Side-chain swaps in a nanobody against a GOLPH3/VPS74 family protein

Target, a GOLPH3/VPS74 family protein from Cellulosimicrobium cellulans: MLILEDYLLLTLDDATGKAVVDSSYREQVAAGALLVELALLGRADLAGDGDGGRVGRIVVRDASPTGNGLLDEALDVVRSKEGAKPKALVGPIAKLKPAARAVASLADRGVLRREEGRVLGIFPTTRWPAADSRHEDAVRGDLWRVLVGGEQPGERTAALVAILAATGQAGRV

Starting nanobody: QVQLQESGGGLVQAGGSLRLSCAASGSISNFLSLTWYRQAPGKQREWVATMLGKFLELYASSVEGRFTLSRDNAKNTVYLQMNSLKPEDTAVYYCNLILGSTIYWGQGTQVTVSS

Predicted structure:
């Protein structure tokens, strides 16, 4: 499970499969979540003093495949922007539609279910209700222990808290 | 163990500007997030802005276009530039840092915007 996938499970309404967060930010937040995961995997970073480039510019630490197609596409964008300012990454990665693709992947794996419907009887809609909520429930349990119980988070849970905080959603989940 | 110190608050007239600082006692070059929250008396804490994973800056709709994040890694400091301030921006502003597996909070700095 990607950190992005855990974020999406927490921020989709289980009964309706609709996003709780405004769609205008959803793909940008998804891009940020992929970048956080690439950084945690040791693939993407910013240049420091010993790196031979300008400090604070994009550097690829390890270009090898991650084993996940969406992460690998994001890594390709990072490679294409090596040496640029970090802000150059979010737009191109968001254009990959990582949130929409991750939701579809979760449905293909039986975690979510794809539903096609209509509003006003004629306008097509797509919804993603939970098909199996066991992983989402486990993730919510980990968040509860950290946010309410005061337990030290693991690295993955800390990253998830950071993404939820970035969208003002830590209290909703 | 990192300590956070907010500074730069104060009294300013509506339309004015302030720059808040969140200074860390140790390196923050690899933070997961640095977030500004604010809390007015009698109100719940409100998210203001986040620098996520060094790559993404997000802002609450109430401050977008007026507030800007920036960072100075050499000083282990993140800034919140607040322009076009309004009386409704009056609050104690807190910074929150997630670094590795640890969550740090500052003590807060008061911002007061008079009409």
């Amino acid at each position: 499970m990607l950190i992005l996938e855990d974020y999406l499970l927490l921020t989709l309404d289980d009964a309706t499969g609709k996003a709780v967060v405004d769609s205008s930010y959803r793909e940008q937040v998804a891009a940020g979540a992929l970048l956080v995961e690439l950084a945690l995997l040791g693939r993407a970073d910013l240049a420091g003093d010993g790196d031979g480039g300008r400090v604070g510019r994009i550097v690829v630490r390890d270009a090898s495949p991650t084993g996940n197609g969406l992460l690998d596409e994001a890594l390709d964008v990072v490679r294409s922007k090596e040496g640029a300012k970090p802000k150059a990454l979010v737009g191109p990665i968001a254009k990959l539609k990582p949130a929409a693709r991750a939701v579809a992947s979760l449905a293909d794996r039986g975690v979510l279910r794809r539903e096609e419907g209509r509003v006003l009887g004629i306008f097509p809609t797509t919804r993603w209700p939970a098909a199996d909520s066991r992983h989402e429930d486990a993730v919510r349990g980990d968040l509860w222990r950290v946010l309410v119980g005061g337990e030290q988070p693991g690295e993955r849970t800390a990253a998830l808290v950071a993404i939820l905080a970035a969208t003002g959603q830590a209290g909703r989940v | 163990q990192v300590q956070l110190q907010e500074s730069g608050g104060g009294l300013v007239q509506a339309g004015g500007s302030l720059r808040l600082s969140c200074a860390a006692s140790g390196s923050i070059s690899n933070f997961l997030s640095l977030t500004w929250y604010r809390q007015a008396p009698g109100k719940q804490r409100e998210w203001v802005a986040t620098m996520l994973g060094k790559f993404l800056e997000l802002y609450a709709s109430s401050v977008e276009g007026r507030f800007t994040l920036s960072r100075d890694n050499a000083k282990n400091t993140v800034y919140l530039q607040m322009n076009s301030l309004k009386p409704e921006d009056t609050a104690v502003y807190y910074c929150n840092l997630i670094l590795g597996s640890t969550i740090y909070w500052g003590q807060g700095t008061q911002v007061t915007v008079s009409s």

The site is mostly helical and nonpolar, with a run of small target residues (A158, A159, A162, A165, A166) along one side. The nanobody covers these with L32 and S33 from CDR1, T50, L52 and L58 from CDR2, I98 from CDR3, and framework W47. Its F55 and L56 extend toward target P86 and V90, while its S101 and T102 hydrogen-bond to the target loop at Q152 and P153. Numbering is sequential along each chain and follows no antibody scheme.

All structures and outcomes here are computed, so experiments might show different effects on binding. Each round makes one or more swaps in the nanobody and compares the result with the baseline, the best design up to that point.

Round 1 makes E57D+G100R, and the design ranks better. E57 has no stable partner, whereas the shorter D57 forms a salt bridge with target K87. R100, like the glycine before it, only grazes target A158. Elsewhere, nanobody T50 gains a hydrogen bond to the backbone of target A165, and nanobody K54 loses its salt bridge with target D45. The new charge pair is a plausible source of the gain, but neither swap is tested alone. Both enter the baseline.

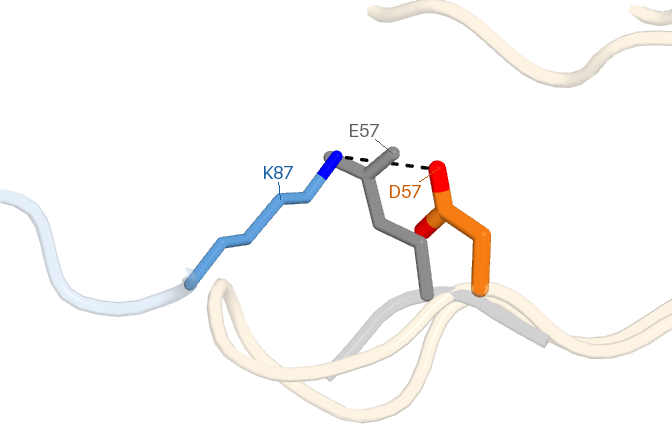
E57D beside target K87, with the old side chain in gray, the new one in orange and target residues in blue. Here and below, any dashes link polar atoms that lie close in one sampled model; the text follows the consensus of the predictions, so the two can differ.

Round 2 tries L32I+L56D, which comes out far behind in the prediction. In the baseline, L32 rests against target A158 and L56 against target Q28; the variant has no reliable placement on the target. Putting a charge at 56 may be costly, and branching next to the backbone may fit poorly at 32, but the two effects cannot be separated. Both leucines stay.

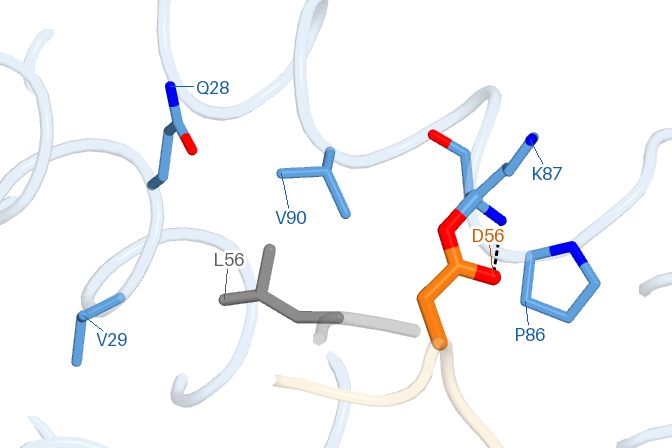
L56D among target Q28, V29, P86, K87 and V90.

In round 3, S29R ranks about the same as the baseline. This CDR1 serine makes no lasting contact, and even the long arginine only brushes target V55. The position seems too peripheral to matter much, and the swap is not kept.

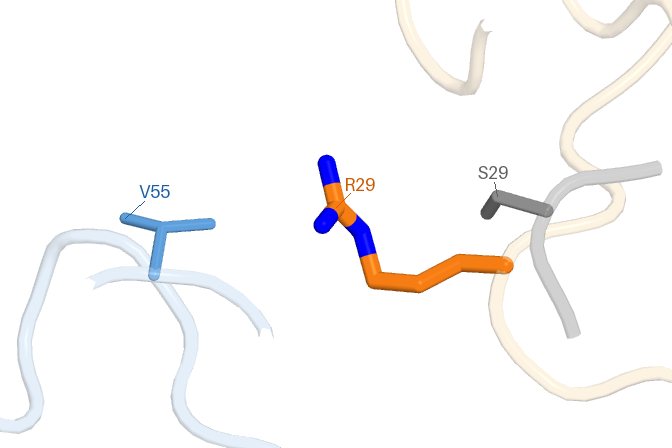
S29R with target V55.

Round 4 brings S101N and comes out level. The serine's backbone hydrogen bond to target Q152 gives way to an asparagine that lies against Q152 and hydrogen-bonds to the backbone of target P153. This looks like an even trade between small polar residues on the same loop. S101 remains.

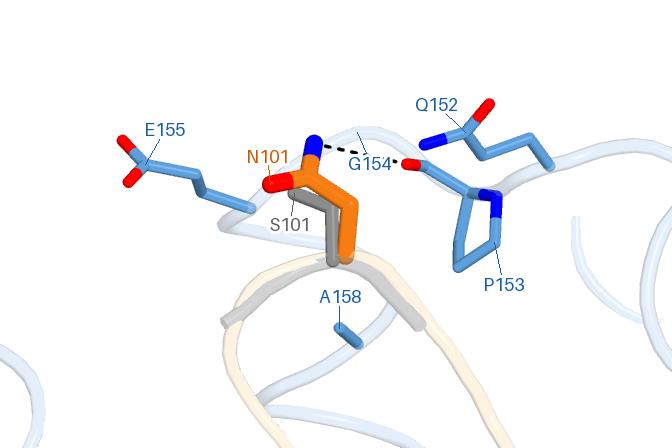
S101N beside target Q152, P153, G154 and E155.

With L52I, round 5 ranks far worse. L52 fits against target G32, A162 and I163, where small residues leave room for a nonpolar side chain between helices. With isoleucine, the complex cannot be modelled with confidence. The two side chains are alike in size and hydrophobicity, so shape is the likely issue. The leucine is retained.

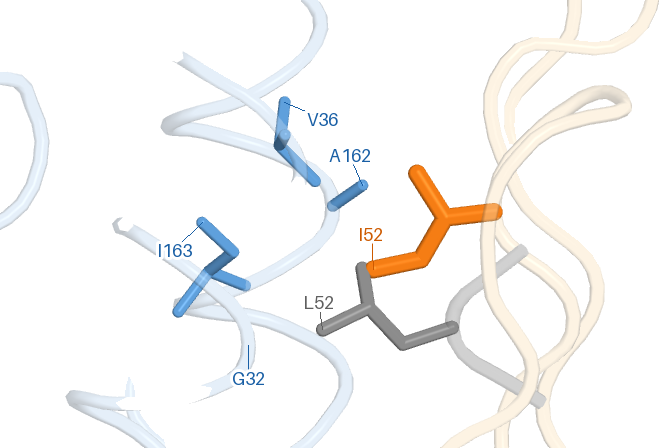
L52I among target G32, V36, A162 and I163.

Round 6 makes I98F and falls far behind in the prediction. I98 sits on a compact patch of one target helix, formed by A158, V161 and A162, and the variant finds no convincing binding mode. A rigid aromatic ring may be too bulky for that spot, although it is just as nonpolar. The baseline is unchanged.

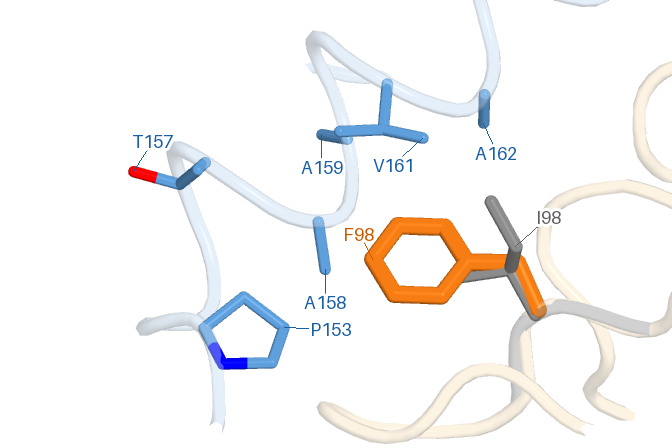
I98F laid onto the earlier design's pose, near target A158, V161 and A162.

Round 7 combines I98N+R100M, and the pair ranks far worse. It replaces both the isoleucine on target A158, V161 and A162 and an arginine that only skims A158, leaving the nanobody's placement uncertain. An amide on a nonpolar patch is the more obvious suspect, though the methionine may contribute. Neither swap is kept.

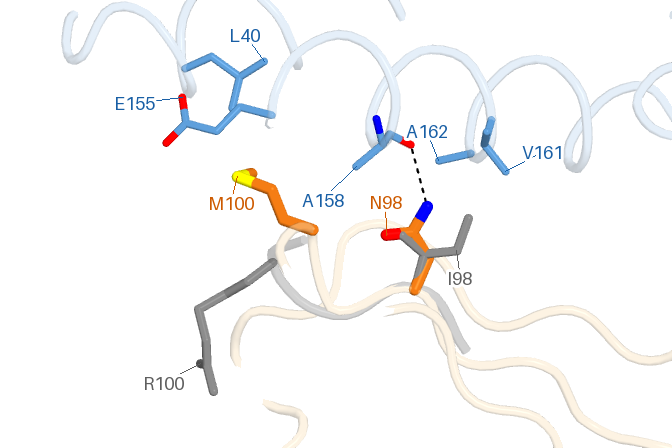
I98N+R100M with target L40, E155, A158, V161 and A162.

In round 8, Y59R leaves the ranking essentially unchanged. Y59 makes a backbone hydrogen bond to target Y25, while R59 has no consistent contact. Meanwhile, nanobody R100 settles against target L40 and forms a salt bridge with target E155. The loss and the gain may offset each other, and the baseline keeps Y59.

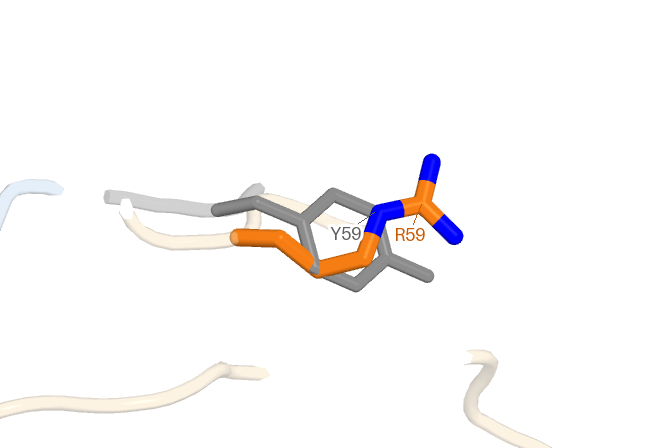
Y59R, with no target residue near enough to be drawn.

Round 9 tests L52N, which ranks far worse and is dropped. No dependable complex emerges once the leucine facing target G32, A162 and I163 is replaced. Asparagine branches at the same carbon as leucine, but its amide would probably give up water here without finding hydrogen-bond partners in return.

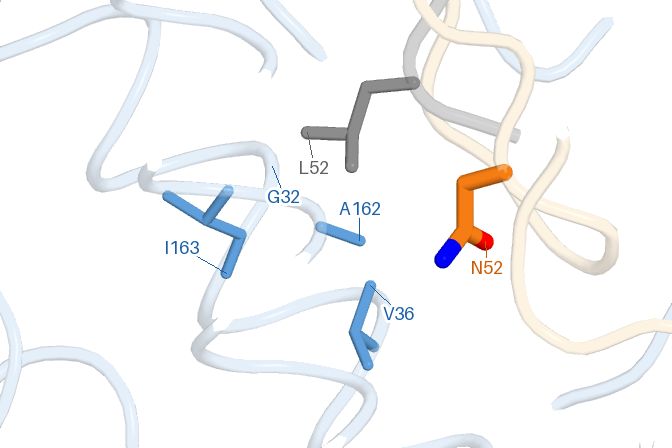
L52N with target G32, V36, A162 and I163.

Round 10 pairs L52A+Y59K and comes out far behind in the prediction. The original residues supply packing on target G32, A162 and I163 and a backbone hydrogen bond to target Y25; the variant cannot be placed reliably. Since position 59 tolerates arginine, a gap left by alanine at 52 is the likelier cause, though this round does not isolate it. Both swaps are discarded.

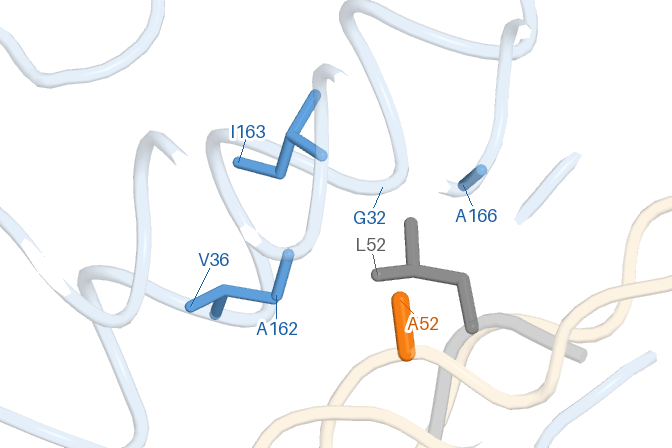
L52A among target G32, V36, A162, I163 and A166.

Round 11 makes T102G, which comes out ahead in the prediction. The threonine's hydrogen bond to target Q152 disappears, and the glycine makes only glancing contact with target P153. However, nanobody R100 now lies against target L40 and E155, forming a salt bridge with the latter. Glycine may let CDR3 bend into a better fit. The same R100 contacts appear in round 8 without a gain, so they may be only part of the explanation. G102 joins the baseline.

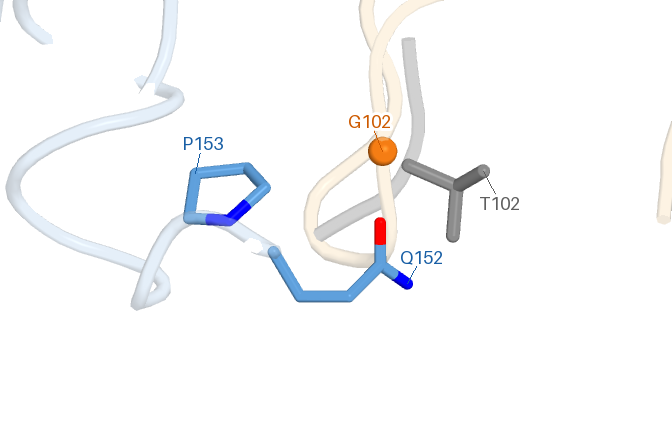
T102G beside target Q152 and P153.

In round 12, L32Y ranks far worse. The leucine contacts target A158 and A159, while the tyrosine contacts target E155 and A158. Across the interface, nanobody W47 loses its hydrogen bond to the backbone of target A165 and its packing on target T167 and G168. The larger ring may shift the whole nanobody, and a restored salt bridge from nanobody K54 to target D45 does not make up the difference. L32 stays.

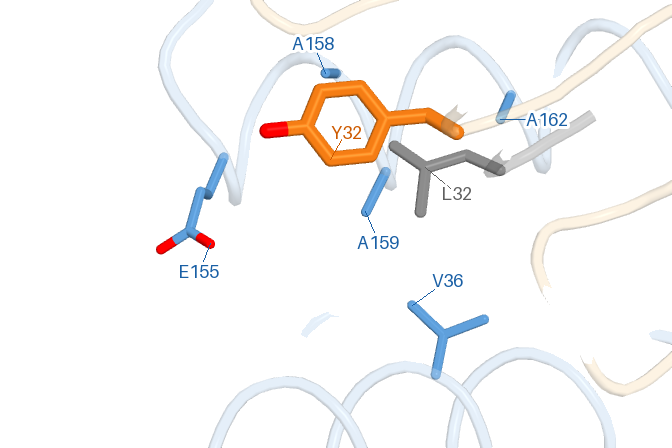
L32Y with target V36, E155, A158, A159 and A162.

Round 13 tries L32R+G102A and lands far behind in the prediction. The baseline has L32 on target A158 and A159 and G102 just reaching target P153, but the variant's docking is too uncertain to read contacts from. A long, charged side chain may suit those alanines poorly, and alanine at 102 may restrict the loop. Neither is carried forward.

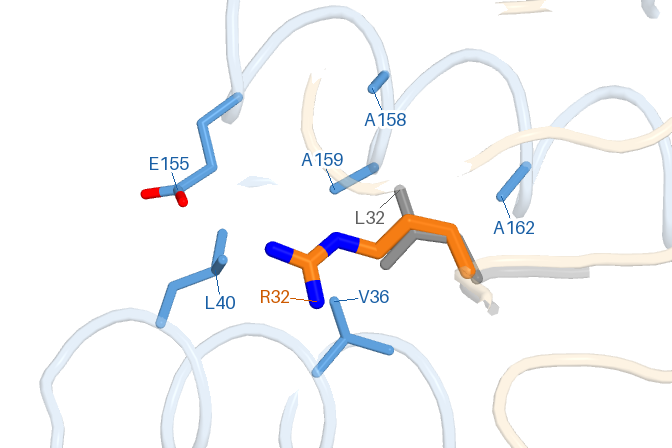
L32R near target L40, E155, A158 and A159.

With L58T, round 14 ranks far better. The leucine leans on target Y25 and A166. Threonine keeps the Y25 contact and hydrogen-bonds to the backbone of A166. Nearby, nanobody T50 gains packing on target A165 and nanobody L56 on target V29, although nanobody L52 loses touch with target V36. A smaller side chain whose hydroxyl satisfies a target backbone group plausibly lets CDR2 sit more snugly. T58 becomes part of the baseline.

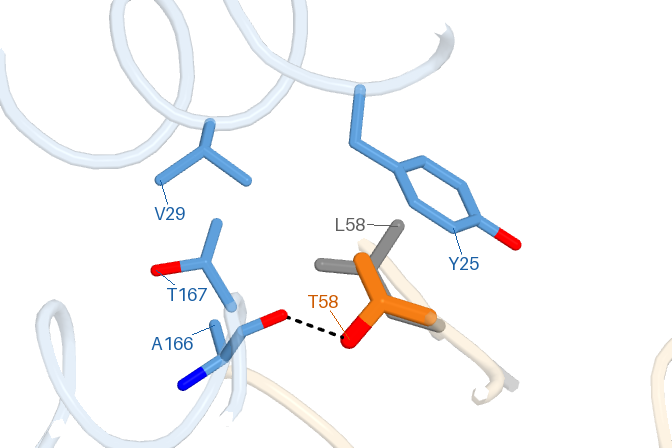
L58T among target Y25, V29, A166 and T167.

Round 15 makes L52R+D57G, which ranks far worse. It removes both the leucine nestled against target G32, A162, I163 and A166 and the aspartate paired with target K87, and no trustworthy complex results. Burying a large charged group and giving up a salt bridge could each hurt. The baseline stands.

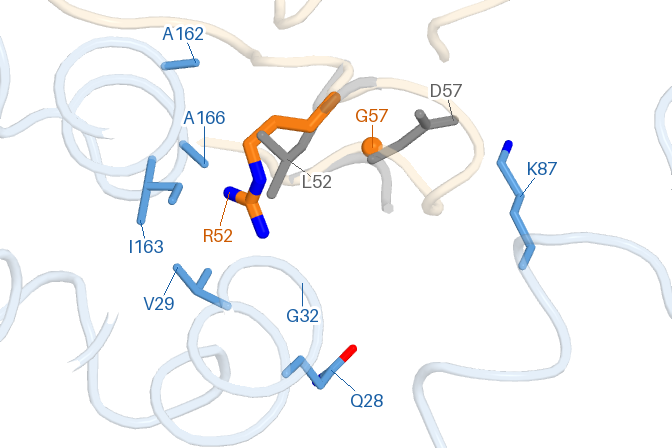
L52R+D57G laid onto the earlier design's pose, with target G32, K87, A162, I163 and A166.

Round 16 tests I98M, and it comes out behind in the prediction. Methionine keeps the contacts with target A158 and V161 but loses A162. Nanobody L32 also slips off target A159, and nanobody L56 off target V90. A flexible nonpolar chain costs less than phenylalanine does here, yet it seems to fill the patch less well than isoleucine, which is retained.

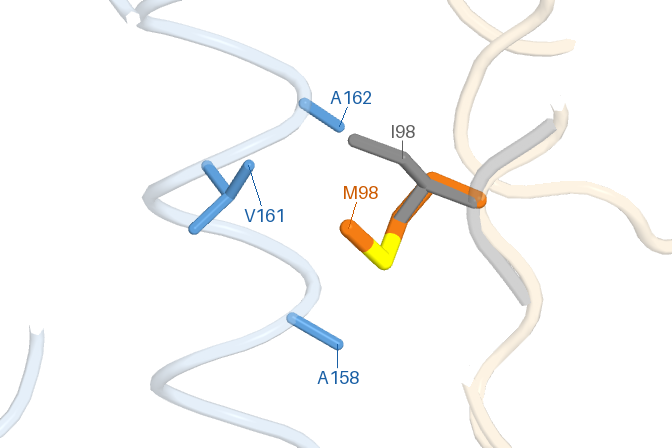
I98M with target A158, V161 and A162.

In round 17, S33W ranks far worse. The small serine sits directly against target A162, and with tryptophan the nanobody has no well-defined position on the target. There is probably no room for an indole ring so close to the helix. S33 stays.

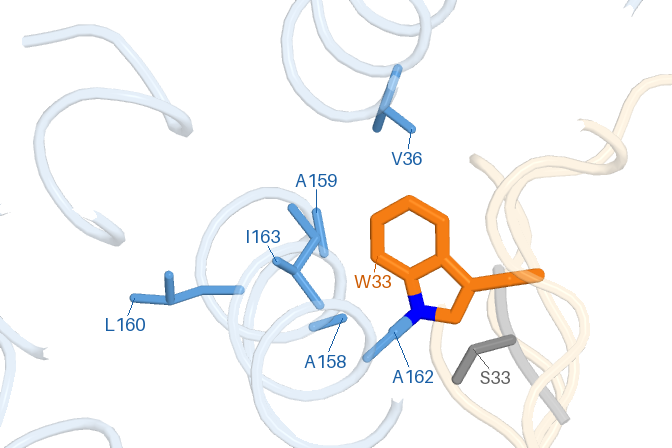
S33W near target V36, A159, A162 and I163.

Round 18 combines L32K+Y59S and comes out far behind in the prediction. The baseline has L32 on target A158 and A159 and a backbone hydrogen bond from Y59 to target Y25; the variant gives no secure pose to compare. Lysine on a nonpolar patch would fit the other losses involving position 32, but serine's share is unknown. Neither swap is kept.

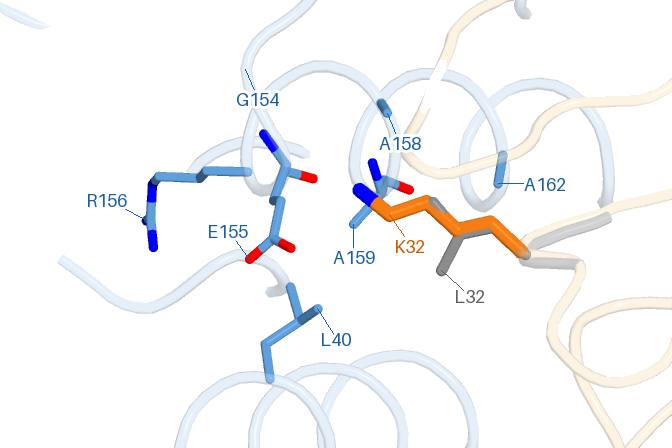
L32K laid onto the earlier design's pose, near target E155, A158, A159 and A162.

The best design overall is the one from round 14, carrying E57D+L58T+G100R+T102G. It ranks far better than the start, and its interface is predicted with confidence.

Final nanobody: QVQLQESGGGLVQAGGSLRLSCAASGSISNFLSLTWYRQAPGKQREWVATMLGKFLDTYASSVEGRFTLSRDNAKNTVYLQMNSLKPEDTAVYYCNLILRSGIYWGQGTQVTVSS

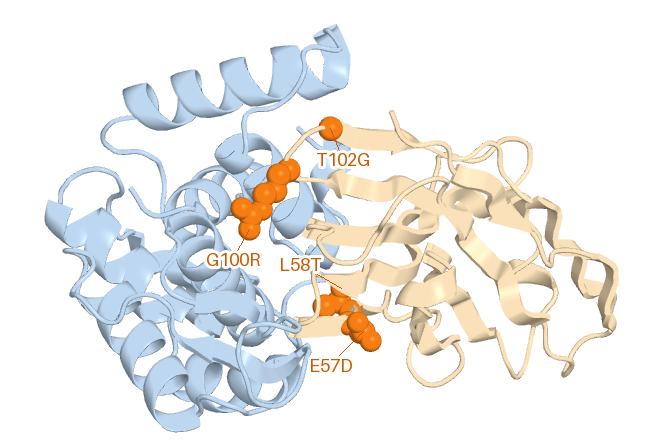
The whole final complex, with the target in pale blue, the nanobody in pale orange and the side chains that differ from the start as orange spheres.

Against this target, the predictions favor a closely fitted aliphatic core over the alanine-rich helical surface. On the nanobody, that means leucine at 52 between target G32 and A162, isoleucine at 98 on target A158, V161 and A162, leucine at 32 on target A158 and A159, and a small residue such as serine at 33. Nanobody W47, T50, F55 and L56 extend the modelled interface, though none is swapped on its own.

Around that core, the predictions favor polar groups with a definite partner. The clearest case is threonine at 58, hydrogen-bonded to the backbone of target A166. Aspartate at 57 pairs with target K87 and arginine at 100 with target E155, although their benefit is seen only jointly. Glycine is preferred to threonine at 102, even at the cost of a hydrogen bond. Nanobody positions 29, 59 and 101 each accept the single swap tried there without a gain.

The changes to avoid, by these predictions, are aromatic bulk at nanobody positions 32, 33 and 98, a polar amide at 52, and probably charged or polar replacements for the other nonpolar contact residues. Even L52I and I98M rank worse, which suggests that this surface needs side chains of matching shape as well as matching chemistry.